Designing a minibinder against a Thauera thioesterase

The target is a thioesterase from Thauera, possibly a single domain of it: MHALEVRLEYARDGAAKGLWRPPGGFLNGNGVVQGGFVGAVCDQIMAAAIASLAGARKFASINLQTTYHRPAMQEEYEVLAQVVRAGKRIAYLTAEVRRNDDVFVSCQSSVILQGGMAEPRDAD

The starting design is a 93-residue minibinder: SQEAVLPVSDDNPEDPDEVRAEIEALRARGAEVELDAPVEVLARATGNLPFMLRFLYDNAERNSPPGSRIRIRLRIEEEDGRPYVVIDSTSSS

Predicted complex (target, then binder):
């Protein structure tokens, strides 16, 4: 199994940040990072974000949608994820792969919250 | 290095025995796990602490050369009078 080589910098209160320099093996023939690896990296950082949310328990992904705005090269990126909304049974998350204020990739995901979430007093 | 921060609250605390079991599992995999507070206090984290521990270790293991030592430290920090469980992981070869 190839290592994604994303390093989680922090996860807190439903937000997470990773640092990522794609390995050379993730590049296609034009030096562009293959999109499947970007999706996987975003999925990892989103998992850290949801796991850091107050009242979080077990969760499982329903979907992952990825939009590629700019080709990502072998550079260092920030991967920023956040829980946008958490209901009792479903949470919605987003993530972005960014460099120098440019967004290269956006991701969205819905997850099922097994066992439910306690409702945070200040959420929603 | 990696850091996760989980707030402390009485809402949905972890079972200390589940936290202890996850720590023991990570030690069995070769992790150095340092607790700067009793497990019963750390288990008051309101978040998925066992998942976060496993996530940090798995991520560190995947991003480290084979044979690297992974250290995980759990501690309590306070911010604006509110306690948080902070989890750090580092690796060394």
């Amino acid at each position: 199994m190839h290592a994604l080589e994303v390093r989680l910098e922090y996860a807190r209160d439903g937000a997470a940040k990773g640092l990522w320099r794609p390995p050379g093996g993730f590049l296609n023939g034009n030096g562009v990072v293959q999109g499947g690896f970007v999706g996987a990296v975003c999925d990892q950082i989103m998992a850290a974000a949801i796991a850091s949310l107050a009242g979080a328990r077990k969760f499982a992904s329903i979907n992952l949608q990825t939009t590629y705005h700019r080709p990502a090269m072998q550079e260092e990126y920030e991967v920023l994820a956040q829980v946008v909304r958490a209901g009792k049974r479903i949470a919605y998350l987003t993530a972005e792969v960014r460099r120098n204020d440019d967004v290269f990739v956006s991701c969205q995901s819905s997850v099922i919250l097994q066992g439910g979430m306690a409702e945070p007093r200040d959420a929603d | 290095s990696q850091e996760a921060v989980l707030p402390v609250s009485d809402d949905n605390p972890e079972d200390p025995d589940e936290v202890r079991a996850e720590i023991e599992a990570l030690r069995a995999r070769g992790a150095e796990v340092e607790l700067d507070a009793p497990v019963e206090v750390l288990a008051r984290a309101t978040g998925n602490l066992p998942f976060m521990l496993r996530f940090l270790y798995d991520n560190a293991e995947r991003n480290s050369p084979p044979g690297s030592r992974i250290r995980i430290r759990l501690r309590i920090e306070e911010e604006d009078g509110r306690p948080y469980v902070v989890i750090d992981s580092t690796s060394s070869s």

The site on the target comprises an N-terminal stretch from A3 to D13, a helix face from Q44 to L53, and the loop and strand from A54 to F59. The binder's first strand pairs with target E9 and A11 through backbone hydrogen bonds. Its third helix lays F51, M52 and F55 against the target helix, while N59 and N63 hydrogen bond to the backbone of target V6. Binder N12, T46 and N48 meet the target loop, and binder E79 forms a salt bridge with target R12.

Nothing here has been measured at the bench: every structure and outcome is a computed prediction. Each round changes the binder and compares it with the parent, the best design so far.

Round 1. Y84K is superior to the starting design by the score. The tyrosine, on the binder's fourth strand, only grazes target R12, whereas the lysine forms a salt bridge with target D13. That pairing probably outweighs the cost of placing a positive charge near R12. Binder Q2 also gains a hydrogen bond to the backbone of target L8. This variant becomes the parent.

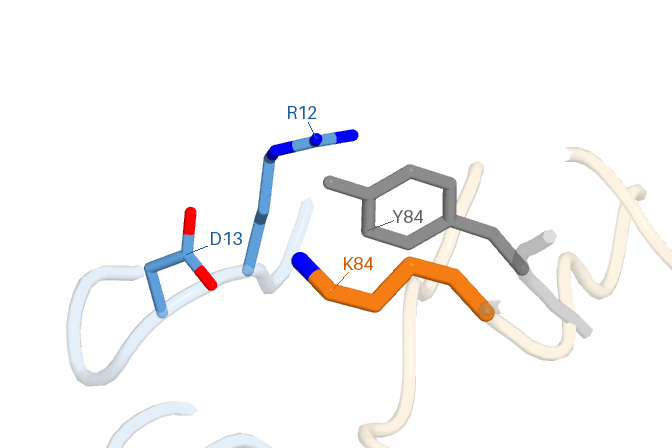
Y84K beside target R12 and D13, with the old side chain in gray, the new one in orange and target residues in blue. In every panel, a dashed line is a polar contact in that particular model; only those that persist from model to model count as bonds in the text.

Round 2. E34V/R62E also proves superior. Position 34, on the second strand, has no lasting contact with the target as either residue. On the third helix, R62 rests against target A3; the glutamate keeps that contact, adds target E5 and hydrogen bonds to the backbone of target L4. Binder N63 now leans on target E5 too. The contacts point toward position 62, but this round cannot divide the credit. Both changes are carried forward.

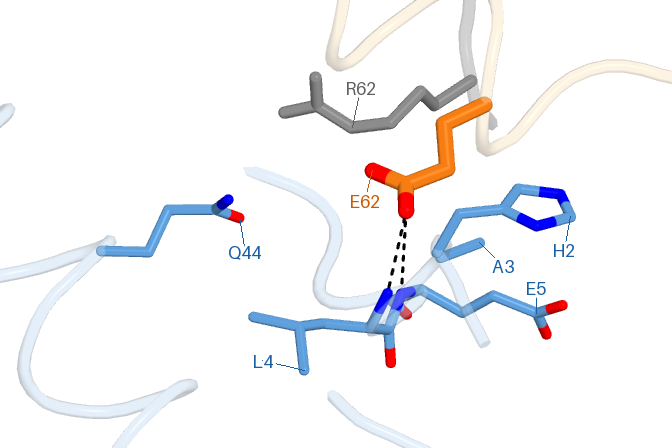
R62E with target H2, A3, L4, E5 and Q44.

Round 3. S1W is inferior to the parent and is dropped. At the binder's N-terminus, serine and tryptophan alike just brush target R7, L8 and E9. The large ring finds no new packing, and the contacts do not explain the decline.

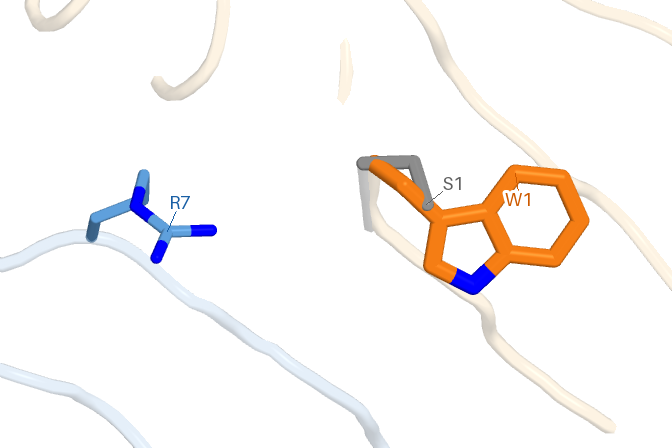
S1W next to target R7.

Round 4. Y57F leaves the score about level. Although it lies on the third helix, neither ring is in steady contact with the target, so the hydroxyl has no evident job at the interface. The parent keeps Y57.

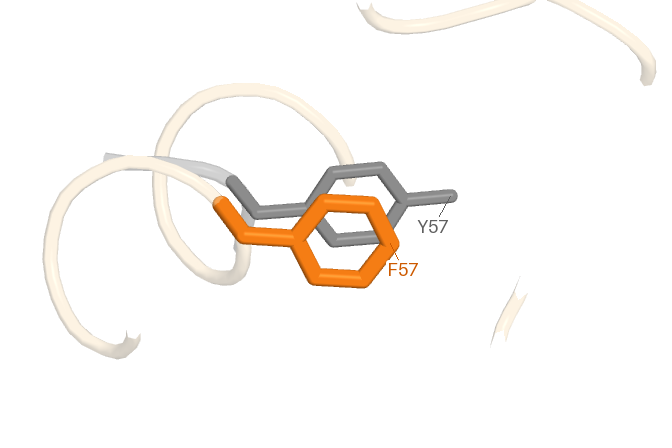
Y57F, with no target residue close enough to draw.

Round 5. V8I makes no appreciable difference. This loop position follows the binder's first strand, and neither valine nor the slightly larger isoleucine engages the target. V8 stays.

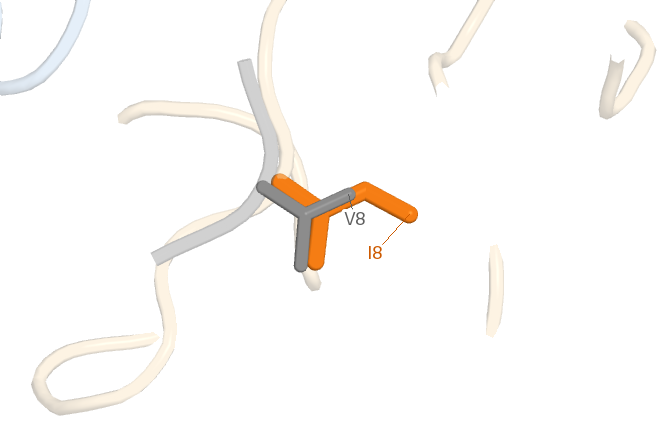
V8I, with no target residue within drawing range.

Round 6. With S9E, the design roughly ties its parent. The serine, in the same loop, has no stable partner on the target, and the longer glutamate merely skims target A54. Its charge gains no salt bridge, and the change is not kept.

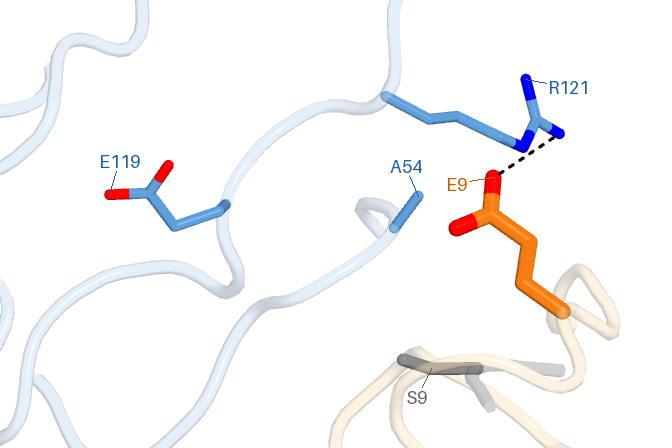
S9E with target A54, E119 and R121.

Round 7. L56M is about even with the parent. Both side chains reach from the third helix to the fringe of target L8, so one hydrophobic residue seems to serve as well as the other for so light a contact. L56 remains.

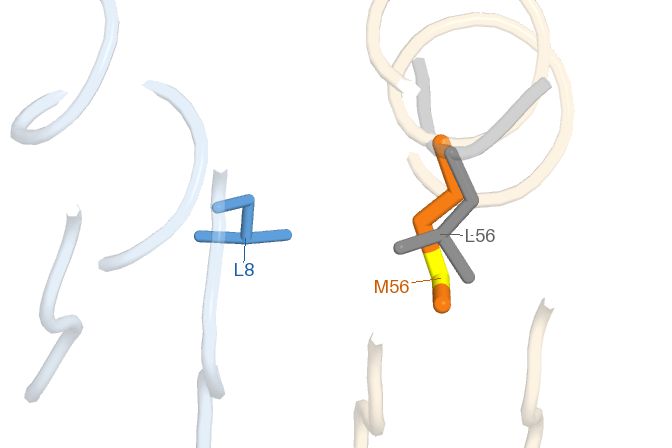
L56M near target L8.

Round 8. A4K is far inferior by the score. The alanine lies in the binder's first strand and makes only glancing contact with target A11, but it sits between E3 and V5, which make the backbone pairing. With lysine, the prediction yields no reliable placement of the binder, so there are no new contacts to read. A long, positive side chain may crowd the paired strands or be repelled by target R12. The change is discarded.

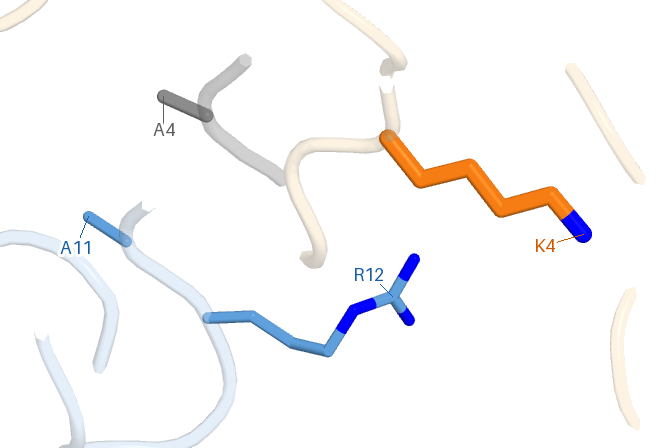
A4K, with the variant laid onto the parent's pose, beside target A11 and R12.

Round 9. V41E comes out superior and becomes the parent. Neither residue at this position on the second helix holds a contact with the target. The differences appear elsewhere: binder E14 forms a salt bridge with target K58, binder N48 gains a hydrogen bond to the backbone of target G55, and binder P7 leaves target A54. Any benefit is presumably indirect, perhaps a small shift in how the binder's loops sit.

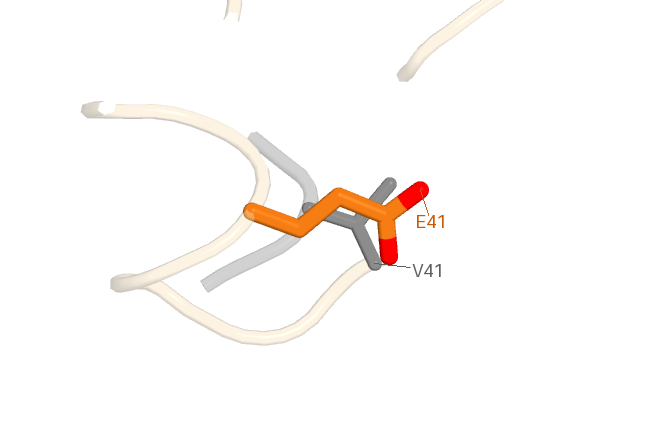
V41E, with no target residue near enough to show.

Round 10. D11E/E62F is inferior by a wide margin. In the loop, D11 lightly touches target A56, and the glutamate loses even that. In this parent, E62 hydrogen bonds to the backbone of target E5; phenylalanine lies against target A3 and E5 but cannot make that bond. Binder P7 and T46 settle on target A54, while the three polar links from binder Q2, E14 and N48 to target L8, K58 and G55 disappear. Either change could be responsible, and neither is kept.

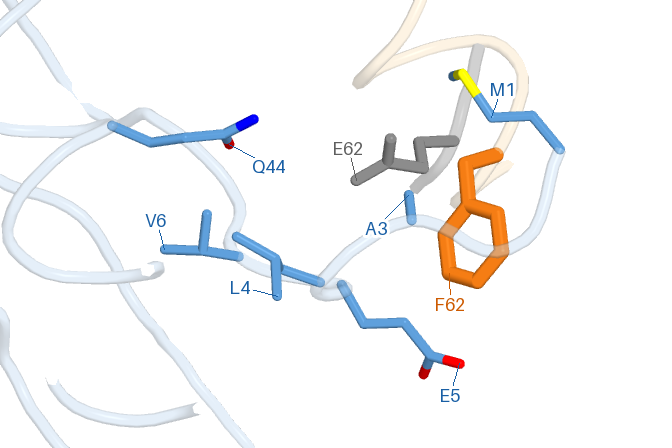
E62F with target M1, A3, L4, E5, V6 and Q44.

Round 11. F55I, too, is far inferior to the parent. From the middle of the third helix, the phenylalanine spans target L8, Q44 and A48, touching both the strand and the helix of the site. Isoleucine retains only Q44. New packing by binder Q2, P7 and S9 does not make up for it. Hydrophobicity alone seems insufficient here, and the reach and flat face of the ring probably matter. F55 stays.

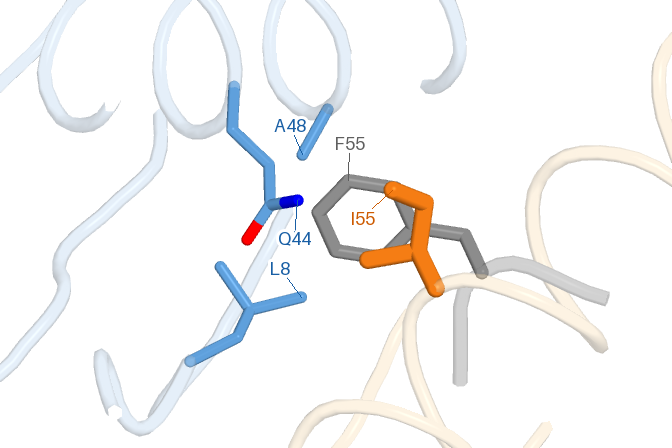
F55I among target L8, Q44 and A48.

Round 12. The score rates N48D inferior. The asparagine, in the loop before the third helix, hydrogen bonds to the backbone of target G55 and R57. Aspartate loses both bonds, instead resting on target A51 and bonding to it backbone to backbone. The salt bridge from binder E14 to target K58 also goes. Aspartate is similar in shape but lacks the amide NH2, which suggests that this target loop needs a hydrogen bond donor. N48 is retained.

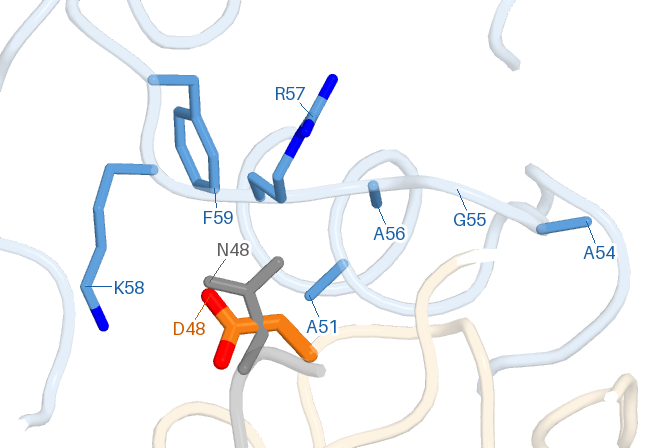
N48D with target A51, A54, G55, A56, R57, K58 and F59.

Round 13. K84Y, which restores the starting residue, is inferior. The salt bridge with target D13 gives way to a faint contact with target R12. Binder N12 gains a hydrogen bond to target R57, but binder E14 and N48 lose their links to target K58 and G55. The result agrees with round 1 in a different background, supporting the value of a positive charge beside D13. The parent keeps K84.

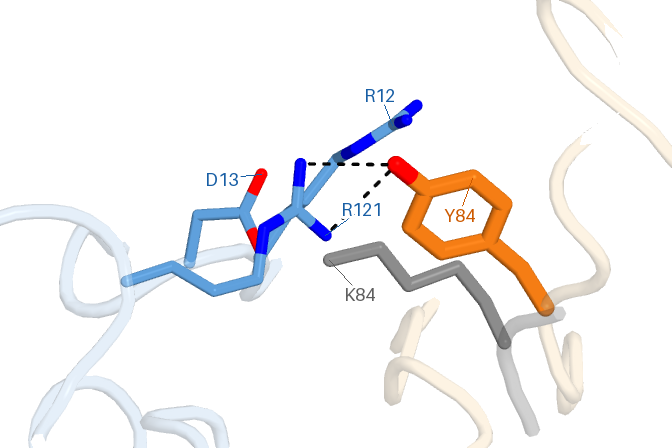
K84Y with target R12, D13 and R121.

Round 14. E62V yields an inferior design and is set aside. Like phenylalanine, valine sits against target A3 and E5 without the glutamate's hydrogen bond to the target backbone. Contacts shift around the target loop, and the bridge from binder E14 to target K58 is lost. With no second change to confuse matters, this suggests that nonpolar packing does not replace the bond.

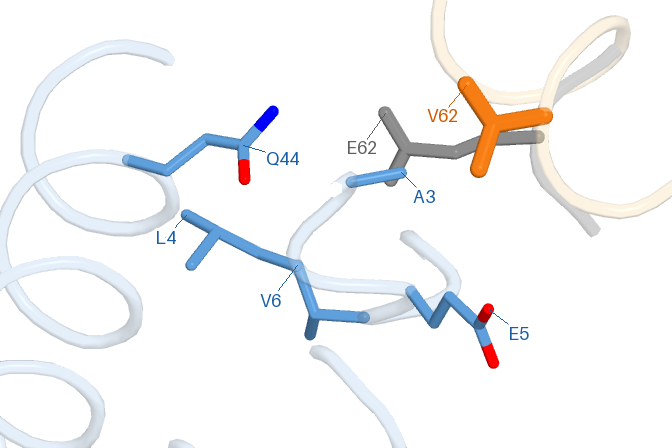
E62V with target A3, L4, E5, V6 and Q44.

Round 15. Putting back the arginine with E62R is also inferior by the score. It only skirts target L4, E5 and Q44, losing both the packing on target A3 and the backbone hydrogen bond. Binder E14 and N48 again let go of target K58 and G55. Since V34 is still present, this isolates a benefit of E62. Although target E5 is acidic, the positive residue fares worse, so accepting a backbone hydrogen bond seems to count for more than matching charges. E62 stays.

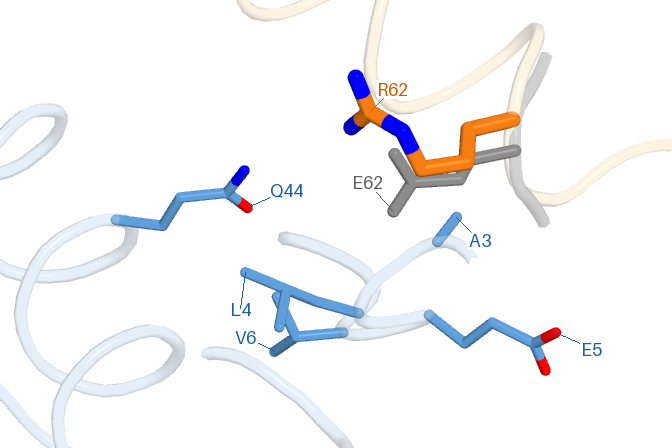
E62R with target A3, L4, E5, V6 and Q44.

Round 16. N63R is inferior and is not adopted. The asparagine, on the third helix, lies against target E5 and R7 and hydrogen bonds to the backbone of target V6. Arginine contacts all three but loses the bond and brings its positive charge close to R7. Binder N59 also loses its bonds to the backbone of target V6 and L8, and binder M52 leaves target A51. Repulsion and extra bulk probably disturb this compact network.

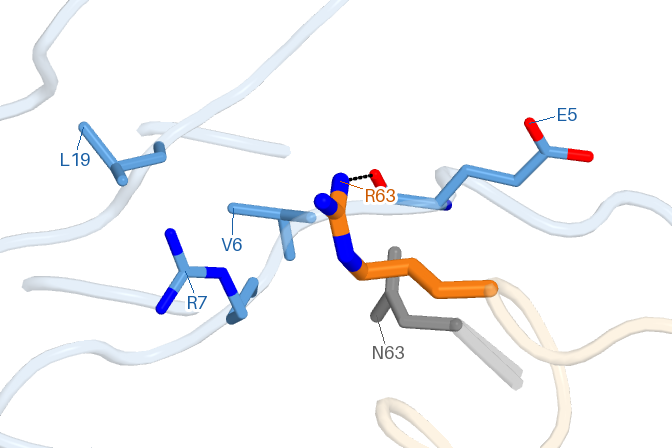
N63R with target E5, V6, R7 and L19.

The best design overall is the one from round 9, which carries E34V/V41E/R62E/Y84K. It is far superior to the start by the score, and its interface is predicted with confidence.

Its sequence is: SQEAVLPVSDDNPEDPDEVRAEIEALRARGAEVVLDAPVEELARATGNLPFMLRFLYDNAEENSPPGSRIRIRLRIEEEDGRPKVVIDSTSSS

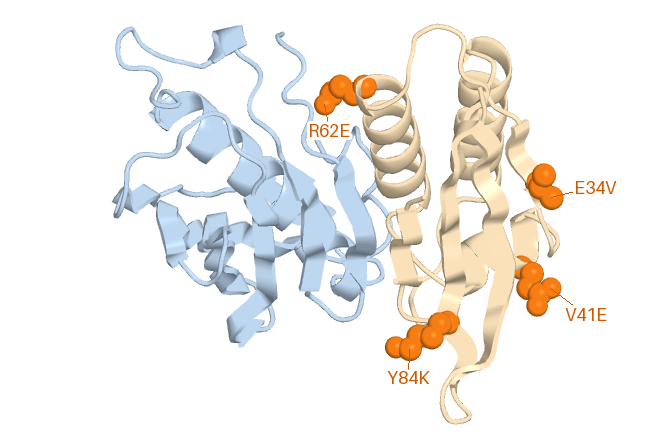
The final complex, with the target in pale blue, the binder in pale orange and side chains that differ from the start as orange spheres.

For this target, the predictions favor a binder strand that pairs with target E9 and A11 through positions 3 and 5, with alanine rather than lysine between them. They favor a large aromatic ring at binder position 55, spanning target L8, Q44 and A48. Binder F51 and M52 extend that hydrophobic patch over target A51, although neither is varied here.

Around the patch, the preferred side chains bond to the target's backbone: asparagine at binder position 48 for target G55 and R57, glutamate at 62 for target E5, and asparagine at 63 for target V6, supported by the unchanged binder N59. Lysine at binder position 84 suits target D13, while binder E3 and E79 pair with target R12 and binder E14 with target K58. Glutamate at binder position 41 is favored without a direct contact, and V34 has no separately shown benefit. The substitutions tried at binder positions 8, 9, 56 and 57 matter little. The predictions advise against tryptophan at 1, lysine at 4, isoleucine at 55, aspartate at 48, arginine at 63 and giving up the glutamate at 62.